# Side-chain replacements in a minibinder against a copper-binding protein

The target is a copper-binding protein from Pseudomonadota.

Target sequence: MKKILWLGLIGFLSMGLTGASVAQEPPVSATGVVQQVKPEQQKVKIDHDPIPALGWPAMSMYFRVKDKTVLEGVSPGDKVRFEMKKDAKGLAITRIEKAAK

Starting binder sequence: MSSSKKASREEPFKQLYRRLRELKAAGKLEEYAVLLGAFKGFLEALEEEVEQNPNGPGAREEAELLQEFMRLFEEIIEED

Structure prediction before any mutation:
Amino acid sequence: MKKILWLGLIGFLSMGLTGASVAQEPPVSATGVVQQVKPEQQKVKIDHDPIPALGWPAMSMYFRVKDKTVLEGVSPGDKVRFEMKKDAKGLAITRIEKAAK
Amino acid sequence: MSSSKKASREEPFKQLYRRLRELKAAGKLEEYAVLLGAFKGFLEALEEEVEQNPNGPGAREEAELLQEFMRLFEEIIEED
Repeated sequence: MKKILWLGLIGFLSMGLTGASVAQEPPVSATGVVQQVKPEQQKVKIDHDPIPALGWPAMSMYFRVKDKTVLEGVSPGDKVRFEMKKDAKGLAITRIEKAAK
Repeated sequence: MSSSKKASREEPFKQLYRRLRELKAAGKLEEYAVLLGAFKGFLEALEEEVEQNPNGPGAREEAELLQEFMRLFEEIIEED
């Protein structure tokens, strides 16, 4: 099933937005357990704990990563702490580190 | 097949969906766009699980949940 709407959804304001809204972005920290790693698609599925700074409940979702080097040394089953920042494409993980087990 | 997996997925989805509607109604477009990306990432994870486990326990219920969530996602986008 092709969802062309996926490409248009985040681009709701694409006319006229060229990244000007990224001037003040403190990183957001979160924790979770890695479920799947897809470096070639620059994404990682994490079963994350609640993220109060964003108002997000605990859930399993794919996160985009800034680049695939973020995923070096990350494996399914790892308990991790990660940081995210907003960029022109939305939210992306910029750093992952393994947490104590 | 157990319906407990459906319930554990449904509650976080309902929370995200409600928050999306609140942000949209409040005109908080930047926060709305960030949360919409999260909602998409949630749907991508669910879609993958349906694709990777088509015959596993609860697979039919997960596929039905995916269809319902995608319909609600399309609904909120079209409310503009």

Every structure and binding outcome here comes from prediction, and none has been measured.

## Trial 1: L35W

Engineered into the starting binder, L35W is predicted to tighten binding to the target. Leucine 35, in the binder's second helix, rests against target W56. Tryptophan keeps that partner and offers it a broader, aromatic surface, which may explain the gain. Elsewhere, binder P12 reaches target M59, while binder L16 leaves target W56 and binder E30 loses its salt bridge to target K86. This variant becomes the parent sequence.

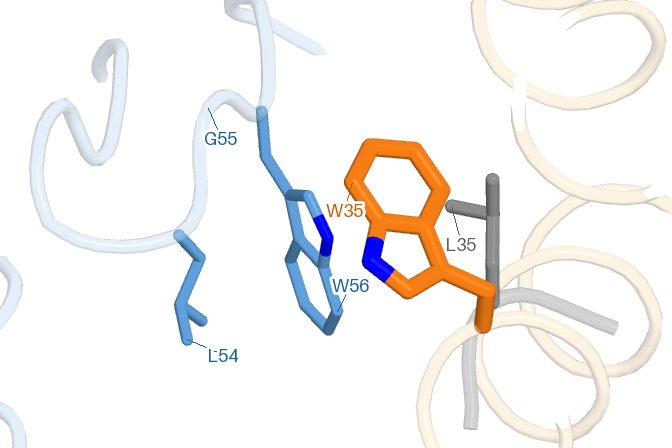
L35W beside target L54, G55 and W56, with the old side chain in gray, the new one in orange and target residues in blue. Only one of the repeated predictions is pictured each time, with dashes for its possible hydrogen bonds; only those that persist from model to model count as bonds in the text.

## Trial 2: D80I

For the binder in complex with the target, D80I is predicted to reduce affinity. Neither aspartate nor isoleucine holds a lasting contact from the binder's C-terminal position, yet the binder sits differently on the target. The contacts do not explain the loss, and D80 stays.

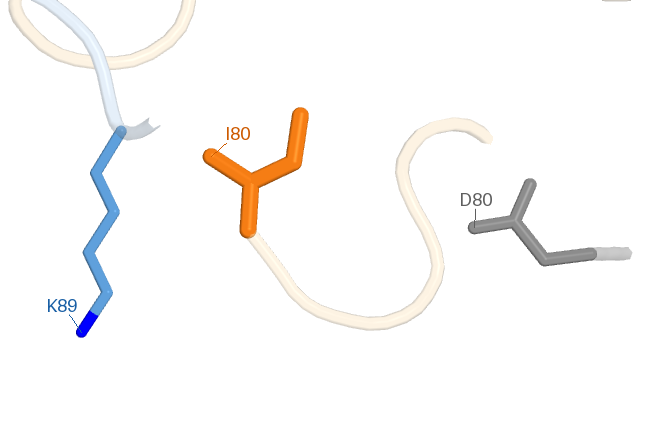
D80I near target K89, with the parent binder superimposed on the new pose.

## Trial 3: E47R/E48Y

The E47R/E48Y variant is predicted to bind the target far worse, and no reliable complex emerges. In the parent's second helix, E47 has no regular partner. E48, however, forms salt bridges with target K38 and K45, and both hydrogen-bonds to and leans against target Y62. Tyrosine cannot supply the charge those lysines pair with, a likely cause, although the arginine may also contribute. Neither replacement is kept.

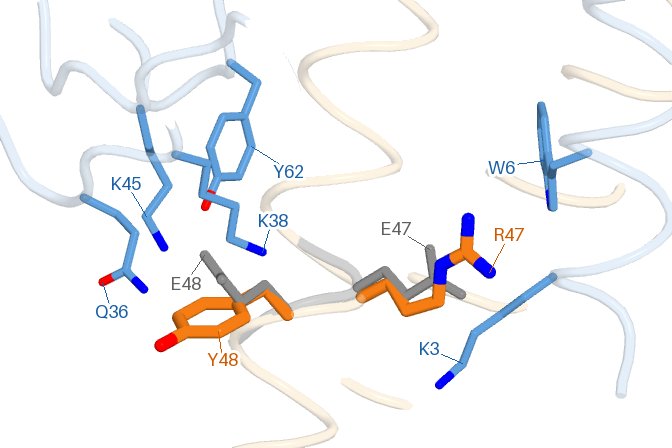
E47R/E48Y superimposed on the parent's pose, near target residues including K38, K45 and Y62.

## Trial 4: E74I

Following E74I, the binder is expected to hold the target about as strongly as before. Position 74, in the binder's third helix, makes no persistent contact as either residue, so the added hydrophobic surface apparently finds nothing to use. The parent sequence is unchanged.

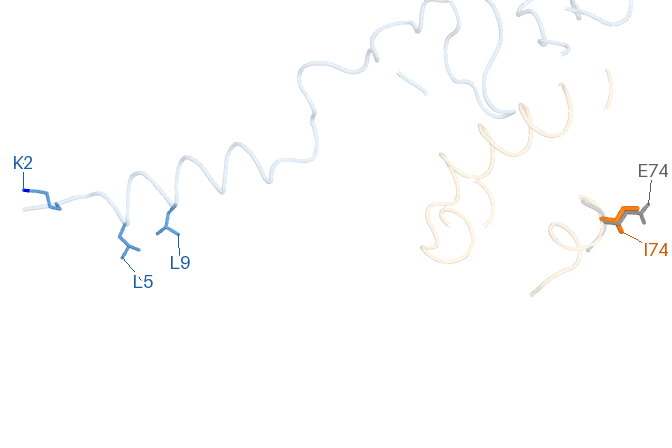
E74I with target K2, L5 and L9.

## Trial 5: L43Y

Carrying L43Y, the modelled complex appears less stable than the parent's. Neither side chain at this second-helix position engages the target, and the loss comes even though binder E30 regains its salt bridge to target K86. The bulkier, more polar tyrosine might fit the binder's own fold poorly, but the contacts offer no explanation. L43 is retained.

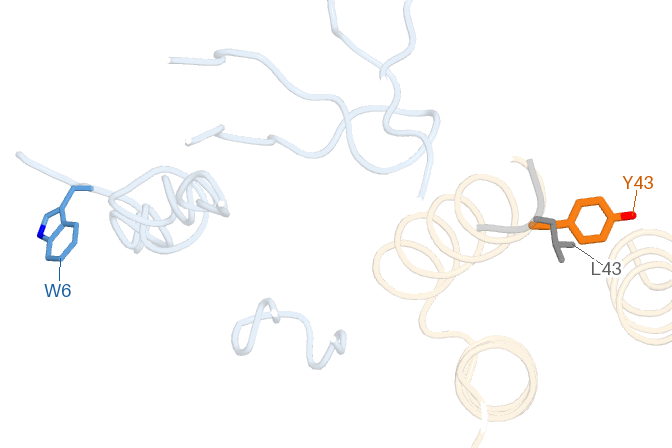
L43Y with target W6.

## Trial 6: G41A/I77R

Introduced together, G41A/I77R are predicted to loosen binding greatly. Binder G41, in the second helix, forms a backbone-to-backbone hydrogen bond with target Y62. Alanine loses that bond and touches target M61 instead. Position 77, in the third helix, has no lasting contact either way.

The binder also moves: its I77R-bearing helix meets target L9 through F73, its K40 touches the same leucine, its W35 hydrogen-bonds to the backbone of target L54, and its V34 leaves target L91. Even a methyl group may obstruct the close backbone approach that glycine allows, though I77R could share the blame. Both replacements are dropped.

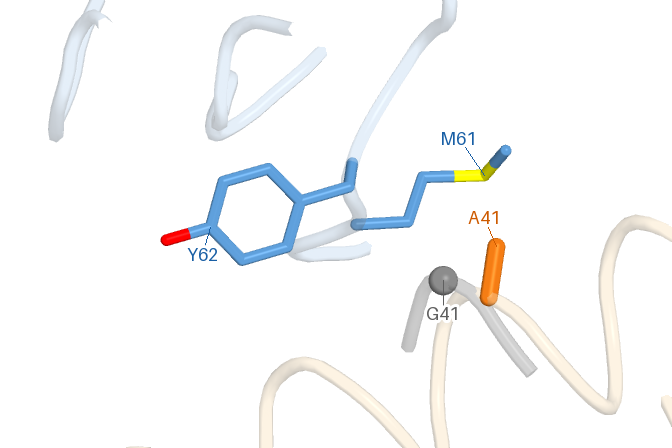
G41A beside target M61 and Y62.

## Trial 7: Q15D/E74D

In the complex, Q15D/E74D is computed to be an affinity-reducing change. Q15, in the binder's first helix, lies against target P57, a contact the shorter, charged aspartate does not maintain. Position 74 remains unengaged. The binder settles elsewhere, giving up contacts with target M59 and W56 for F12, L13 and A20 near the target's N-terminus. Losing the proline contact may matter, but the two replacements cannot be separated here. The parent sequence stands.

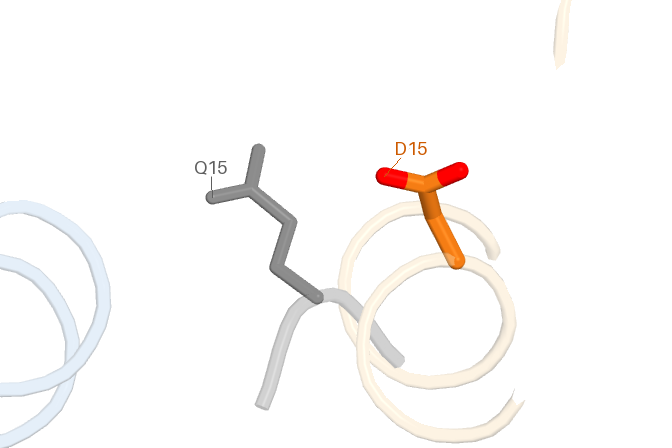
Q15D, with the parent binder superimposed on the new pose and no target residue close enough to draw.

## Trial 8: E47K

The E47K variant is predicted to bind the target about as well as the parent. Neither residue has a regular partner on the target. This tolerance of a positive charge at binder position 47 suggests that E48Y was the more harmful replacement in trial 3, although lysine is an imperfect stand-in for arginine. E47 stays.

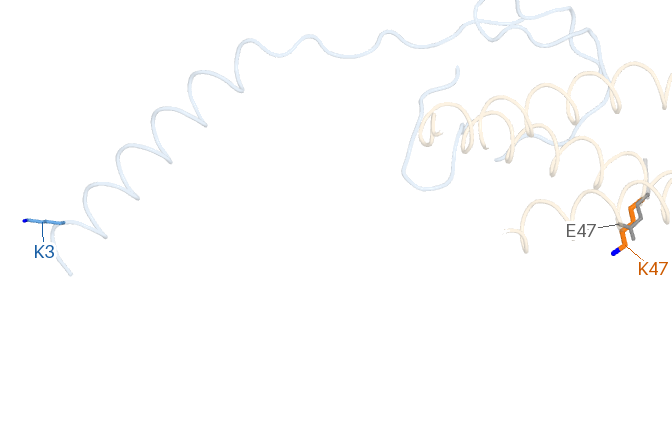
E47K with target K3.

## Trial 9: L16I/E48R

Following L16I/E48R, predicted binding is far weaker, and the binder has no dependable placement. L16, in the binder's first helix, normally touches target M59, and isoleucine changes the shape offered there. Arginine at 48 would bring positive charge to target K38 and K45, where glutamate forms salt bridges. Both variants that remove E48 fare very badly, which points to a need for that acid, though each includes another replacement. This pair is discarded.

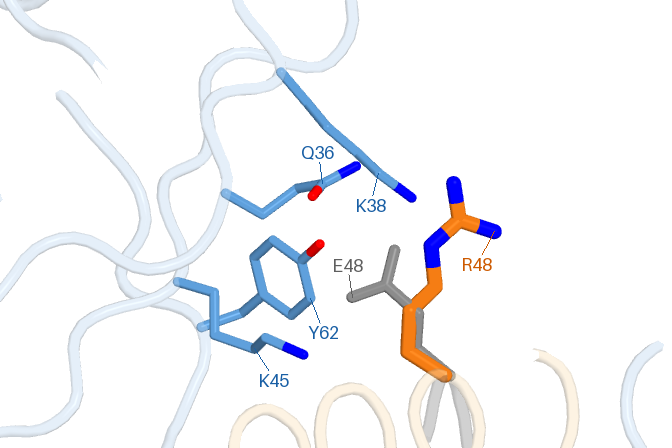
E48R superimposed on the parent's pose, with target Q36, K38, K45 and Y62.

## Trial 10: E51F

With E51F, the predicted complex appears less stable than the parent's. Position 51, late in the binder's second helix, holds no lasting contact before or after. The binder nevertheless relocates: its first helix leaves target P57 and M59, its L16 meets target L13, and its W35 meets target F12 and G16. Why phenylalanine prompts this move is unclear from the contacts. E51 is retained.

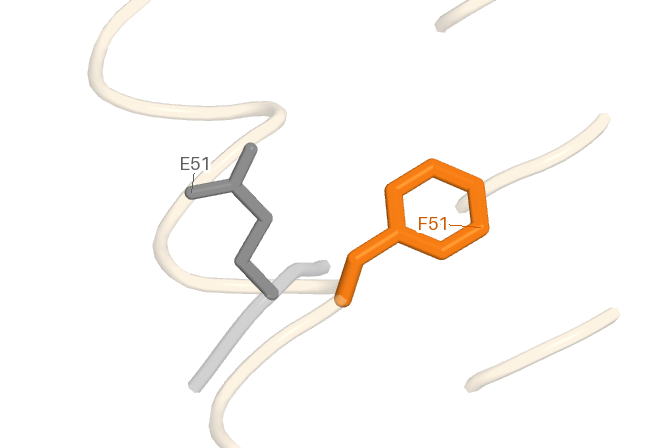
E51F, with the parent binder superimposed on the new pose and no target residue within drawing distance.

## Trial 11: L16F

Engineered into the parent sequence, L16F is expected to loosen binding. Binder L16 lies against target M59, whereas phenylalanine meets target L13 and L17 in a rearranged complex. Binder F13 and Y32 also find the target's N-terminal stretch, while binder P12 and F42 lose target M59 and binder Q15 loses target P57. The ring may be too bulky for the space leucine fills, and the new hydrophobic contacts apparently do not compensate. L16 stays.

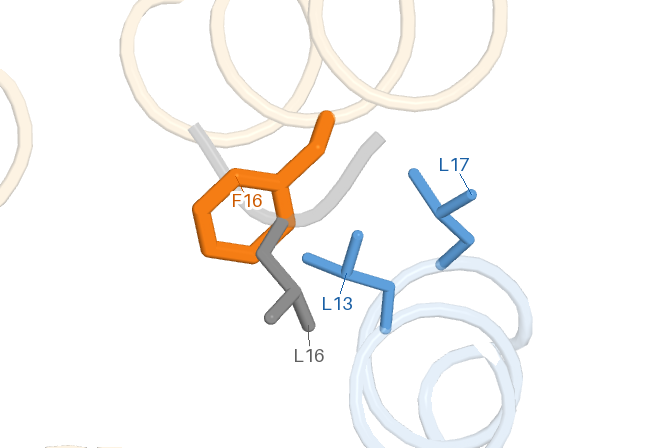
L16F with target L13 and L17, the parent binder superimposed on the new pose.

## Trial 12: E51I/I77N

For the bound binder, E51I/I77N is predicted to lower affinity. Neither binder position engages the target before or after, so the contacts leave the result unexplained. Asparagine could weaken the third helix, and isoleucine removes a charge from the second, but neither effect is isolated. The pair is not carried forward.

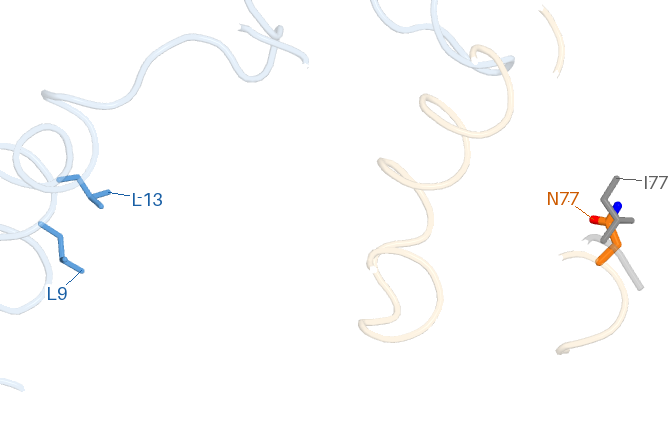
I77N with target L9 and L13.

## Trial 13: A33S

The A33S variant is predicted to bind the target worse. A33, in the binder's second helix, only grazes target K89 and G90, and serine brushes those plus target A88. In the altered pose, the binder's first helix loses target P57 and M59, while binder F42 meets target L9 and binder E62 hydrogen-bonds to target W6. Serine's lower helix propensity may play a part, as the faint local contacts explain little. A33 is retained.

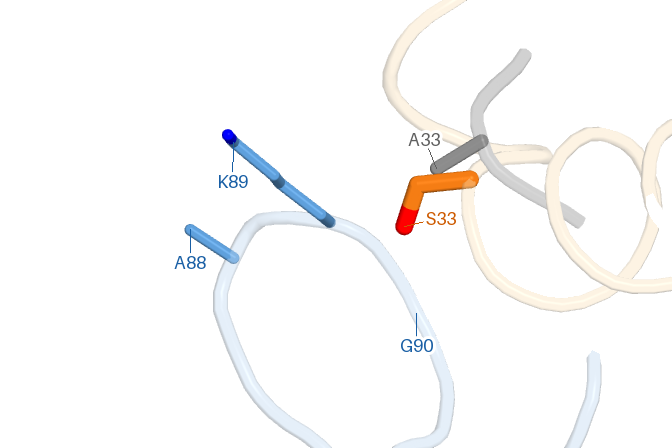
A33S near target A88, K89 and G90, with the parent binder superimposed on the new pose.

## Trial 14: E49D

Following E49D, the binder is predicted to hold the target more strongly. E49, in the second helix, pairs with target K45 in the starting design but has no lasting contact in the current parent. Aspartate forms that salt bridge, perhaps because its shorter side chain positions the same charge better. Binder E30 also recovers its salt bridge to target K86. This variant becomes the parent sequence.

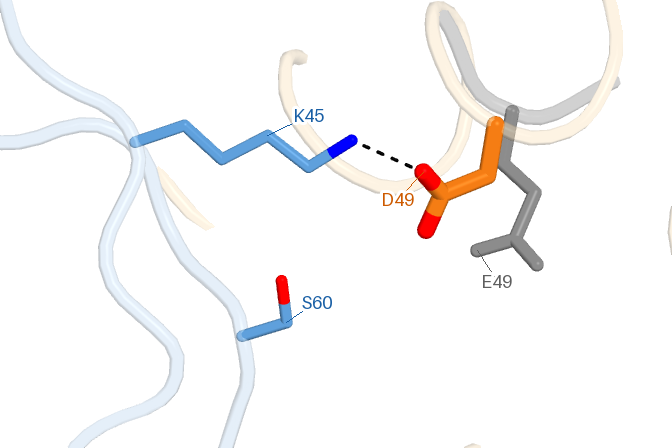
E49D beside target K45 and S60.

## Trial 15: S8R/V34I

Carrying S8R/V34I, the modelled complex appears more stable than the parent's. Binder V34, in the second helix, touches target K86 and L91. Isoleucine keeps both partners, and its extra carbon may fill the space against the leucine and the lysine's aliphatic stem more fully. Position 8, in the first helix, has no regular partner as serine or arginine. The gain cannot be assigned to either replacement alone, and both enter the parent sequence.

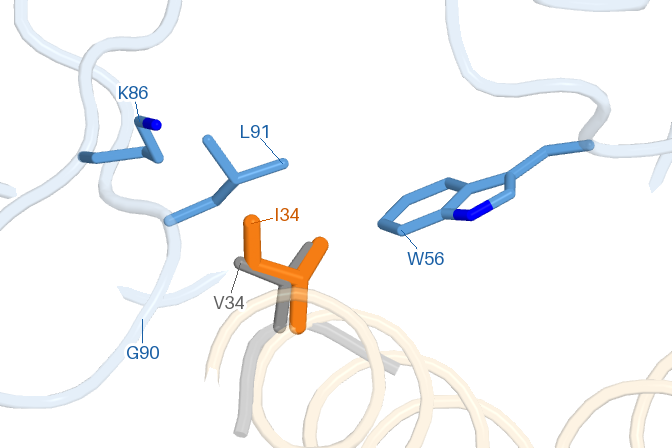
V34I with target W56, K86, G90 and L91.

## Trial 16: P12A/L36K

Added to the parent sequence, P12A/L36K is predicted to tighten binding. Alanine at binder position 12 preserves proline's contact with target M59, and position 36, in the second helix, stays unengaged. Binder R8 now forms a salt bridge with target D47. Removing proline may let the first helix present that arginine better, though a contribution from L36K cannot be excluded. Both replacements are carried forward.

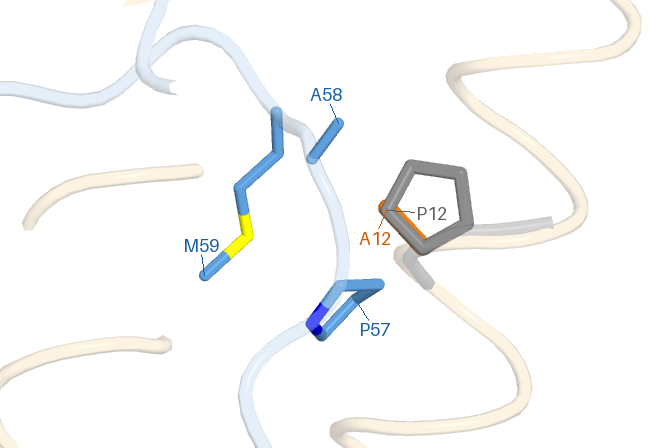
P12A beside target P57, A58 and M59.

## Trial 17: K28E

For the binder in complex with the target, K28E is computed to be roughly affinity-neutral. Position 28 lies in the loop between the binder's first two helices and holds no lasting contact with either charge, consistent with the lack of effect. K28 stays.

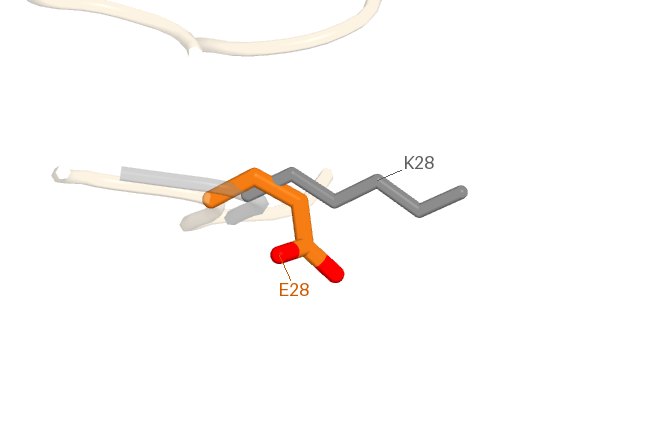
K28E, with no target residue near enough to draw.

## The resulting design

The best design overall is that of trial 16, carrying S8R/P12A/V34I/L35W/L36K/E49D. It is predicted to bind far better than the starting binder, through a confidently modelled interface.

Final binder sequence: MSSSKKARREEAFKQLYRRLRELKAAGKLEEYAIWKGAFKGFLEALEEDVEQNPNGPGAREEAELLQEFMRLFEEIIEED

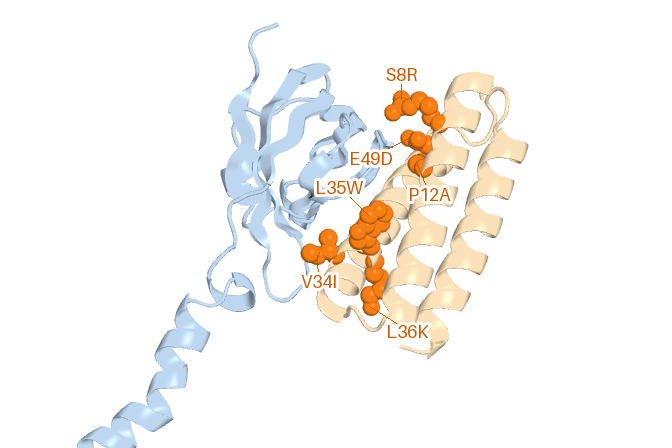
The whole final complex, with the target in pale blue, the binder in pale orange and side chains that differ from the start as orange spheres.

## What this target wants from a binder

The predictions favor a binder whose first two helices cover the hydrophobic surface around target W56, P57, M59 and M61. The second helix does most of this, with a large aromatic at 35 against target G55 and W56, phenylalanine at 42 against target M59, and alanines at 38 and 45 against target M61. Binder I34 extends the coverage to target K86, G90 and L91. From the first helix, A12 and L16 meet target M59, and Q15 meets target P57. Glycine appears suited to position 41, where the binder's backbone hydrogen-bonds to that of target Y62.

Around this surface, the predictions favor complementary charges. Binder E48 pairs with target K38 and K45 and also engages target Y62. Binder D49 pairs with target K45, binder E44 with target K43, binder E30 with target K86, and binder R8 with target D47.

The predictions argue against bulk at binder position 16 and, less directly, against removing the acid at 48, adding a side chain at 41 or placing aspartate at 15. Exchanging the main interface for contacts with the target's hydrophobic N-terminal stretch consistently accompanies weaker predicted binding. Positions with little or no contact also need care: E47K, E74I and K28E are tolerated, but A33S, L43Y, E51F and D80I each lower predicted affinity.